# Tuning a nanobody against ketohydroxyglutarate aldolase

The target is ketohydroxyglutarate aldolase from Pseudonocardiaceae, possibly just one domain of it: MDRAADRKVVVLISEPALHDVEDVVSRLKQAGMAVDAVQAVLGTVTGSAPADVVAGLRAVPGVLDVELQRDLGTR

The starting binder is a nanobody, numbered sequentially along its chain: QVQLQESGGGLVQAGGSLRLSCAASGRTFKLTPAGWFRQAPGKEREFVAAIFLRSGSTYDADSVKGRFAISRDNAKNTVYLQMNSLKPEDTAVYYCAAVIRTYYGTESYLSIYWGQGTQVTVSS

Predicted starting complex, target first:
Amino acid sequence: MDRAADRKVVVLISEPALHDVEDVVSRLKQAGMAVDAVQAVLGTVTGSAPADVVAGLRAVPGVLDVELQRDLGTR
Amino acid sequence: QVQLQESGGGLVQAGGSLRLSCAASGRTFKLTPAGWFRQAPGKEREFVAAIFLRSGSTYDADSVKGRFAISRDNAKNTVYLQMNSLKPEDTAVYYCAAVIRTYYGTESYLSIYWGQGTQVTVSS
Repeated sequence: MDRAADRKVVVLISEPALHDVEDVVSRLKQAGMAVDAVQAVLGTVTGSAPADVVAGLRAVPGVLDVELQRDLGTR
Repeated sequence: QVQLQESGGGLVQAGGSLRLSCAASGRTFKLTPAGWFRQAPGKEREFVAAIFLRSGSTYDADSVKGRFAISRDNAKNTVYLQMNSLKPEDTAVYYCAAVIRTYYGTESYLSIYWGQGTQVTVSS
């Protein structure tokens, strides 16, 4: 009941934080994100989080933006 | 229905040059990192070059530094990879990838889109 449905999200890491992607990923996990993939050179972290956690991910140092991911085919 | 389409691959002799293009259909790039990756037979896909569109900053893998250059045409929504001084070890399928923001009503979304790949073959 208290847990919101998980949402697929994409986190965009700021360019200054690209040197510390592993630290940003650790902070995202601590904030409640389940990390599926990291594309460090594009500055993206994909995964899922409960809907009530998503807003808090934007406050993580090094995060430029967080948005929902649309369903797309994968390669 | 965003699709990335690579073009410009082919067969070239060592020492030659090619220019790859990556065009996105139906969307303008806003706040979108874009890059090139490659995969040779039997190897994992590896990073080649990236461009960050807000700053214009570019990053290259050490194996291609000084030989390849990523760039962008703002008017054409296209990212390029200029490949010079090609070597047989550059032979691979080259993939374009981009982080693209899309809108649906008042909601925005981010996704990573991959092209289908273009073959580059460098003969000695």

All structures and outcomes here are computed rather than measured, with each effect judged by comparing how a prediction model scores the interfaces.

## 1. What do S57N and S111N do together?

The S57N/S111N mutant is superior by the score and becomes the parent sequence. Both serines only graze the target. In CDR2, N57 now packs against target E15 and hydrogen-bonds to it, while in CDR3, N111 does the same with target Q69. Binder Y59 also gains a hydrogen bond to E15. The longer amides probably reach partners that serine cannot, though neither mutation can be credited alone.

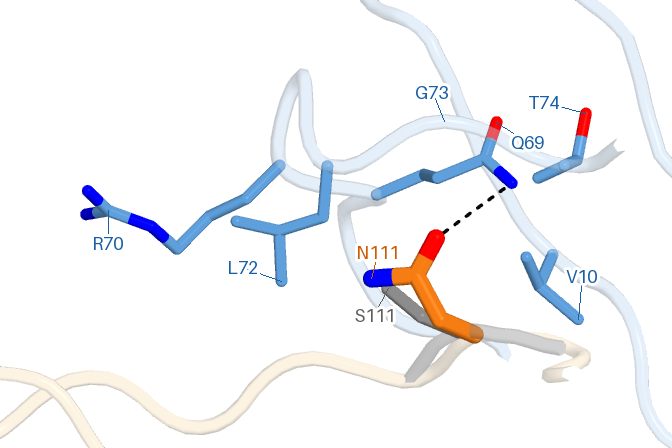
S111N near target Q69, R70 and L72, with the old side chain gray, the new one orange and target residues blue. These views use one predicted model apiece and draw its polar contacts as dashes; only those that persist from model to model count as bonds in the text.

## 2. How does the binder respond to Y59L and Y104S?

Y59L with Y104S leaves the score about level, so the parent sequence stays. In CDR2, position 59 trades its hydrogen bond to target E15 for a faint touch on target V41, and binder N57 stops packing on E15. In CDR3, serine hardly reaches target R70, where the tyrosine rests. Neither tyrosine seems essential.

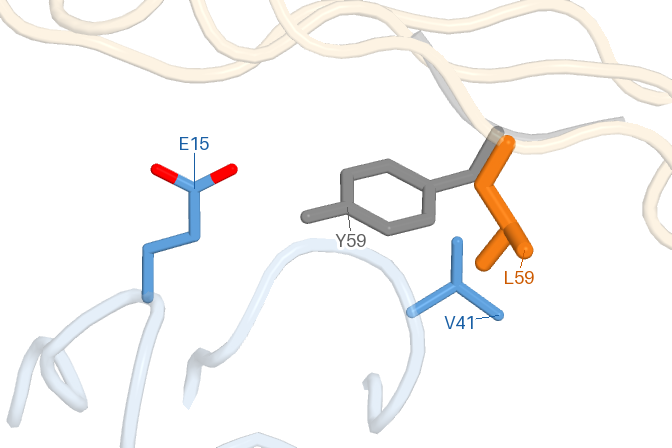
Y59L with target E15 and V41.

## 3. What comes of P33Y, N57R and L110V?

Combining P33Y, N57R and L110V gives a far inferior score, and the model cannot place the binder reliably. In the parent sequence, P33 in CDR1 rests on target L42, N57 bonds to target E15, and L110 in CDR3 covers target V10 and E67. Two side chains grow considerably and one shrinks, so the cause cannot be singled out.

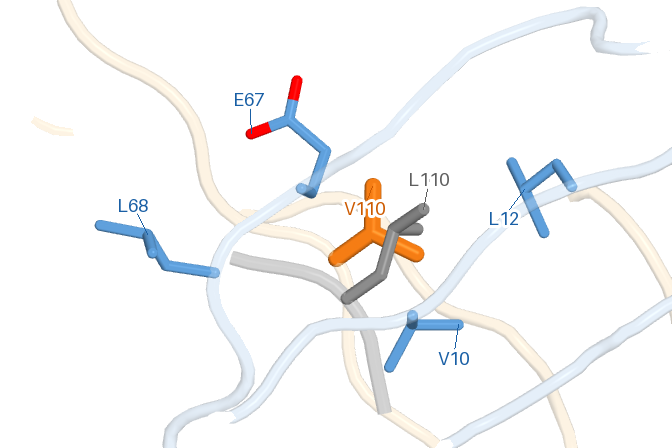
L110V with target V10, L12, E67 and L68.

## 4. What happens with L110Y alone?

By the score, L110Y is inferior. The tyrosine keeps leucine's packing on target V10 and E67 and its backbone hydrogen bond with target L68. It also reaches target L12 and D65, hydrogen-bonding to the latter, and binder Y104 picks up target L72.

Elsewhere, binder N57 and V99 lose their packing on target E15 and T44, and binder N111 loses its bond to target Q69. Accommodating the ring may cost more than it returns in this setting.

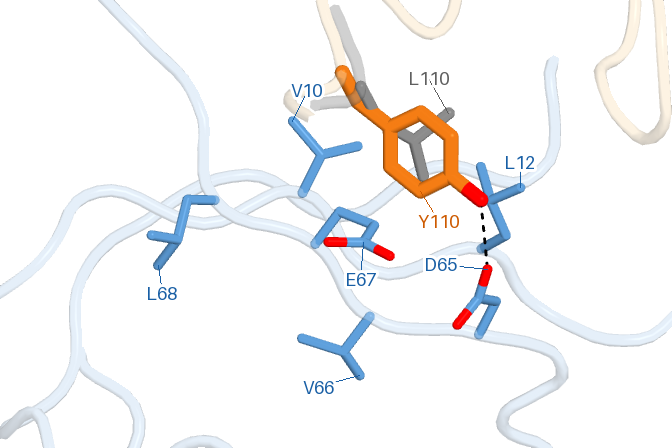
L110Y with target V10, L12, D65, E67 and L68.

## 5. How do G35L and N57Y fare?

The mutant carrying G35L and N57Y is far inferior by the score, with no dependable binding arrangement. G35 in CDR1 just brushes target L42 and may have little room for a side chain. N57Y replaces a compact hydrogen-bond partner of target E15 with a bulky ring. Either could be responsible.

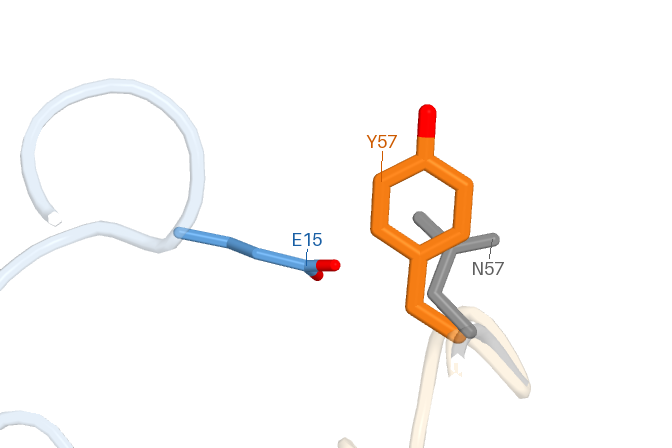
N57Y beside target E15, laid onto the parent sequence's pose.

## 6. What is the effect of S108D?

S108D scores as inferior to the parent sequence. S108 in CDR3 hydrogen-bonds to target E67. Aspartate still packs against that glutamate, but the bond is gone and two negative charges now sit close together. Repulsion in place of a hydrogen bond is the likely explanation.

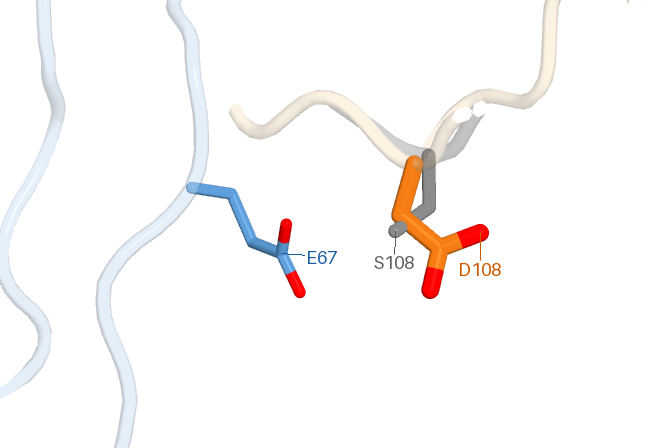
S108D beside target E67.

## 7. Where do G35K, F52Y and Y109R lead?

Together, G35K, F52Y and Y109R prove far inferior by the score, leaving the binder's placement uncertain. In the parent sequence, G35 lies near target L42, F52 in CDR2 packs on target E15, L18 and L42, and Y109 in CDR3 lies along target L68, Q69 and R70. The mutations bring polar groups toward leucines and a positive charge toward R70, all plausible but untested causes.

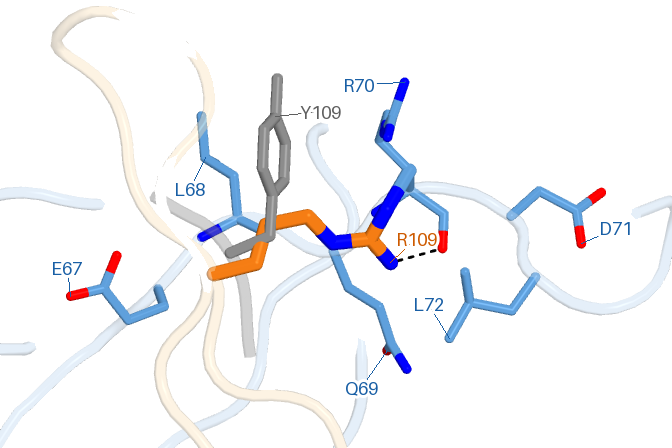
Y109R with target residues E67 through L72.

## 8. What does N111L change?

With N111L, the score is far inferior and no convincing complex emerges. Leucine is close to asparagine in size but cannot make its side-chain hydrogen bond to target Q69. Since this is the only mutation, it suggests that a polar group matters beside this target loop.

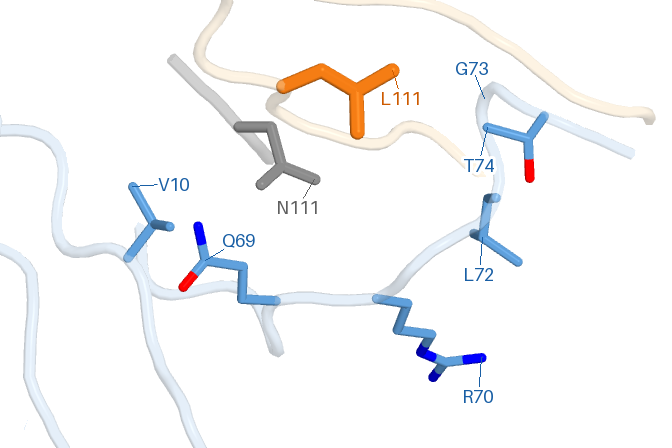
N111L near target Q69, R70 and L72.

## 9. What about V99P, N111Y and I112L?

The CDR3 trio V99P, N111Y and I112L comes out far inferior by the score, without a trustworthy pose. In the parent sequence, V99 packs on target L42 and T44, I112 also touches T44, and N111 bonds to target Q69. Proline removes a backbone hydrogen-bond donor and could distort the base of the loop, but the other two mutations may matter as much.

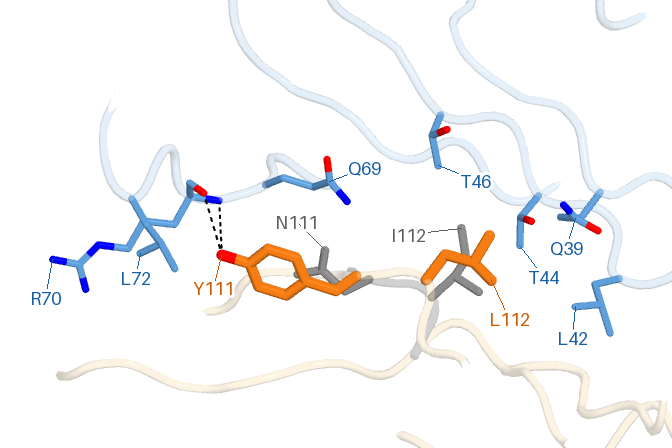
N111Y and I112L with target Q39, L42, T44, Q69 and R70.

## 10. How does L110I compare?

L110I is inferior by the score. Isoleucine keeps the packing on target V10 and E67 and the backbone bond with target L68, and adds target L12. Binder Y104 gains target L72, while binder N57 loses its packing on target E15. These contacts do not clearly explain the drop.

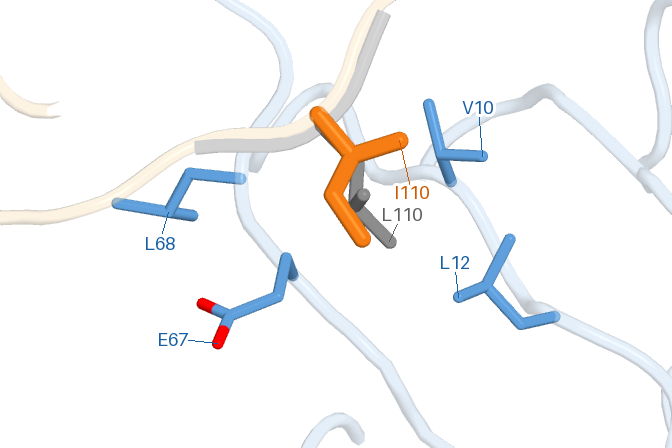
L110I with target V10, L12, E67 and L68.

## 11. What results from T32I, P33T and L110Y?

The mutant with T32I, P33T and L110Y is far superior by the score and takes over as the parent sequence. In CDR1, I32 lightly touches target L12, where threonine makes no steady contact. T33 keeps proline's packing on target L42 and adds a hydrogen bond to its backbone. Y110 again extends to target L12 and bonds to target D65. Binder F52 gains target G43, while binder N57 and I112 stop packing on target E15 and T44.

Because L110Y alone is inferior, the gain appears to depend on the CDR1 pair, by itself or in cooperation with the tyrosine. The new bond from T33 is an appealing explanation, but no mutant isolates it.

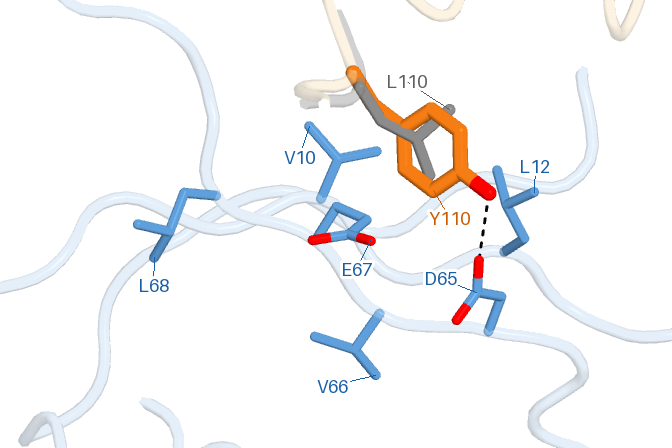
L110Y with target V10, L12, D65, E67 and L68.

## 12. What follows from E107Y and Y110R?

Pairing E107Y with Y110R makes the score far inferior, and the model finds no reliable fit. E107 in CDR3 has no steady target contact, whereas Y110 is central to the interface. Arginine might seem suited to target D65 and E67, but binder R101 already forms salt bridges with both, and position 110 also faces nonpolar target V10 and L12. A charge may fit poorly there, although E107Y could contribute.

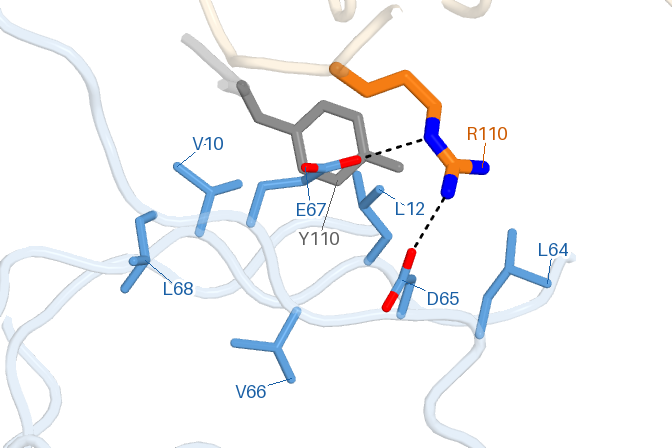
Y110R with target V10, L12, D65, E67 and L68.

## 13. What does N111Y do on its own?

N111Y is far inferior by the score. Tyrosine gives up asparagine's hydrogen bond to target Q69, instead packing on Q69 and target R70 and bonding to the R70 backbone. Farther away, binder Q1 leaves target L72 and binder Y59 loses its bond to target E15. Taken with N111L, this suggests that position 111 prefers a side chain both small and polar.

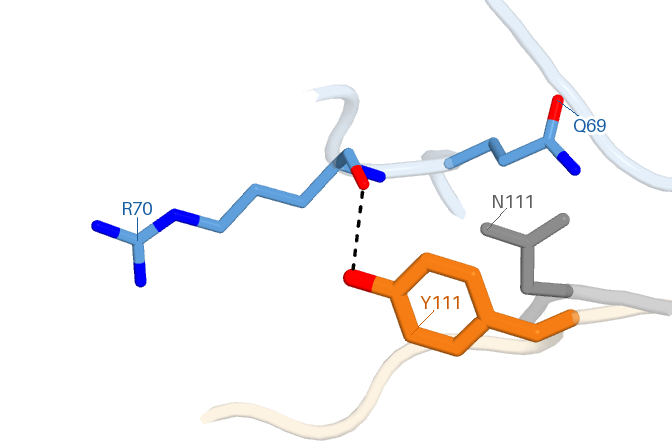
N111Y with target Q69 and R70.

## 14. How do N57R and V99Y play out?

The score rates N57R plus V99Y far inferior, and the pose is unresolved. N57 hydrogen-bonds to target E15, and V99 sits against target L42 and T44. Arginine could in principle pair with E15, but both replacements are much larger and may crowd the interface. The blame cannot be divided between them.

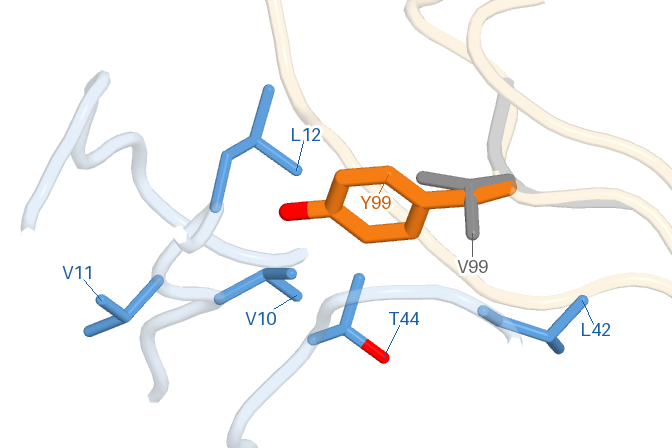
V99Y near target L12, L42 and T44, laid onto the parent sequence's pose.

## 15. What difference does T106G make?

T106G is superior by the score and is carried forward in the parent sequence. Neither threonine nor glycine at this CDR3 position makes steady contact with the target. However, binder N111 switches its hydrogen bond from target Q69 to the backbone of target R70. Binder N111 and Y113 also come to pack on target L72, which binder Q1 releases. Glycine's backbone freedom may let the loop settle differently.

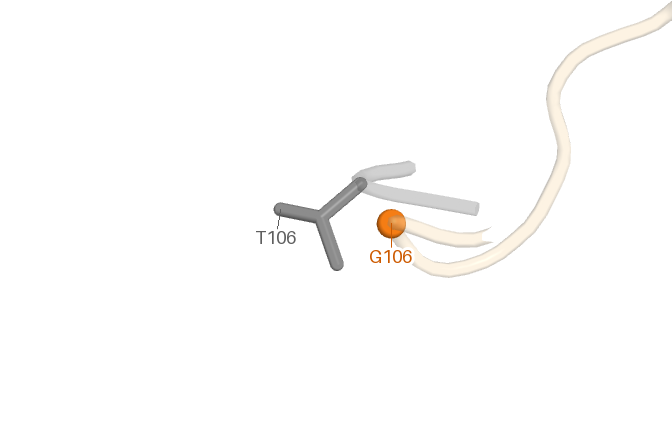
T106G, with no target residue close enough to be drawn.

## 16. What happens with R54K, Y103W and Y110L?

R54K, Y103W and Y110L together roughly tie with the parent sequence by the score and are not kept. Positions 54 in CDR2 and 103 in CDR3 have no steady target contact before or after. L110 loses target D65 but retains target V10, L12 and E67 and the backbone bond with target L68. Tyrosine's bond to D65 therefore looks dispensable, which again points to CDR1 for the gain in mutant 11.

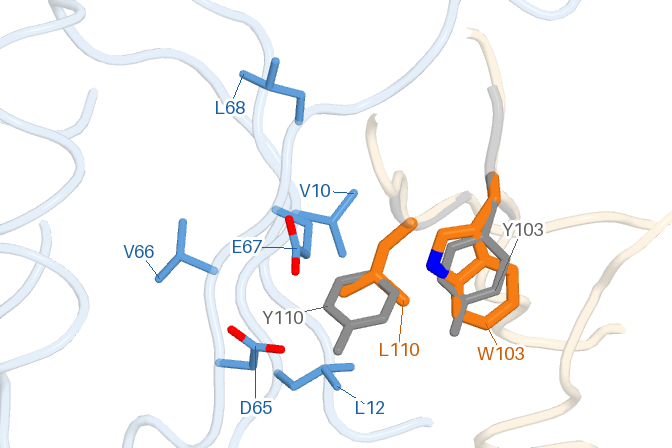
Y110L and Y103W with target V10, L12, D65, E67 and L68.

## 17. How does Y113R fare?

Y113R yields a far inferior score. At the end of CDR3, arginine forms a salt bridge with target D71, but the tyrosine's packing on target L72 disappears, as does that of binder N111. The ion pair apparently cannot make up for uncovering the leucine.

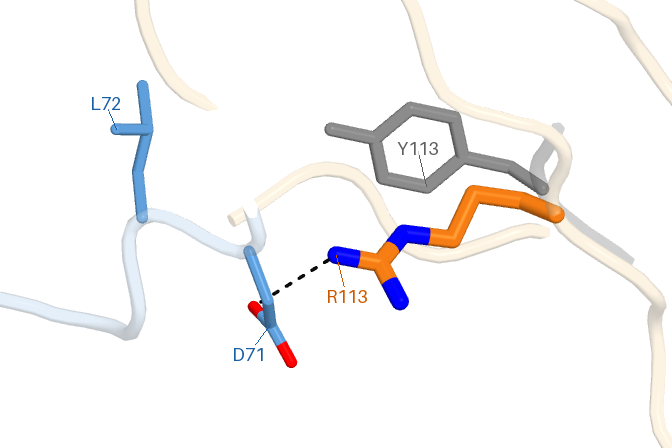
Y113R with target D71 and L72.

## 18. What is the effect of I112R?

By the score, I112R is far inferior, and the binder has no well-defined placement. I112 packs on target Q39, in the neighborhood of target L42 and T44. A long, charged side chain probably fits badly where the compact, nonpolar one sits.

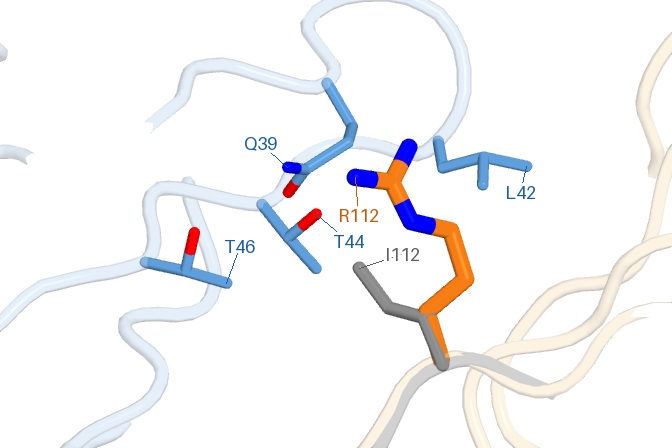
I112R near target Q39, L42, T44 and T46, laid onto the parent sequence's pose.

## What this target wants from a binder

The best design is mutant 15, which carries T32I, P33T, S57N, T106G, L110Y and S111N. It is far superior to the start by the score, and its interface is predicted with confidence.

Its sequence is: QVQLQESGGGLVQAGGSLRLSCAASGRTFKLITAGWFRQAPGKEREFVAAIFLRSGNTYDADSVKGRFAISRDNAKNTVYLQMNSLKPEDTAVYYCAAVIRTYYGGESYYNIYWGQGTQVTVSS

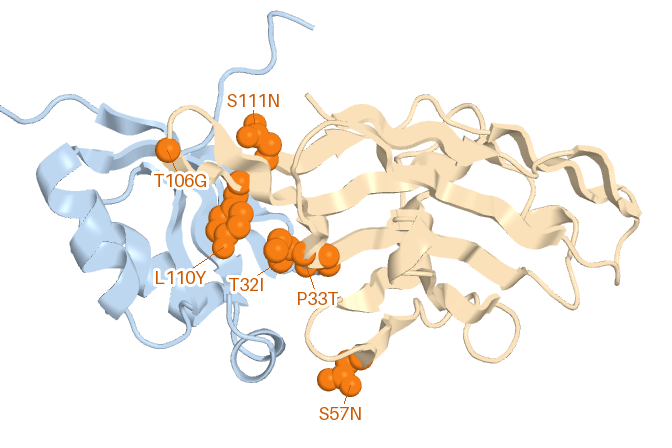
The final complex, with the target pale blue, the binder pale orange and side chains that differ from the start as orange spheres.

The predictions favor nonpolar cover for target L12, L18, V41 and L42, shared among binder I32, F52, V99 and framework residues F37 and F47. Beside these, small polar side chains supply hydrogen bonds: binder T33 to the backbone of target L42, and binder S55 and N57 to target E15.

In CDR3, they favor leucine or tyrosine at 110, covering target V10 and L12 while bonding backbone to backbone with target L68. Binder R101 complements target D65 and E67. Binder Y109 lies on target L68 and R70, N111 bonds to the R70 backbone, I112 meets target Q39, and Y113 covers target L72. Glycine at 106 helps without touching the target.

The modelled results argue against aspartate at binder position 108, isoleucine at 110, leucine or tyrosine at 111, and arginine at 112 or 113. Large side chains at 33, 35, 57 and 99 also look risky, though they appear only in combinations.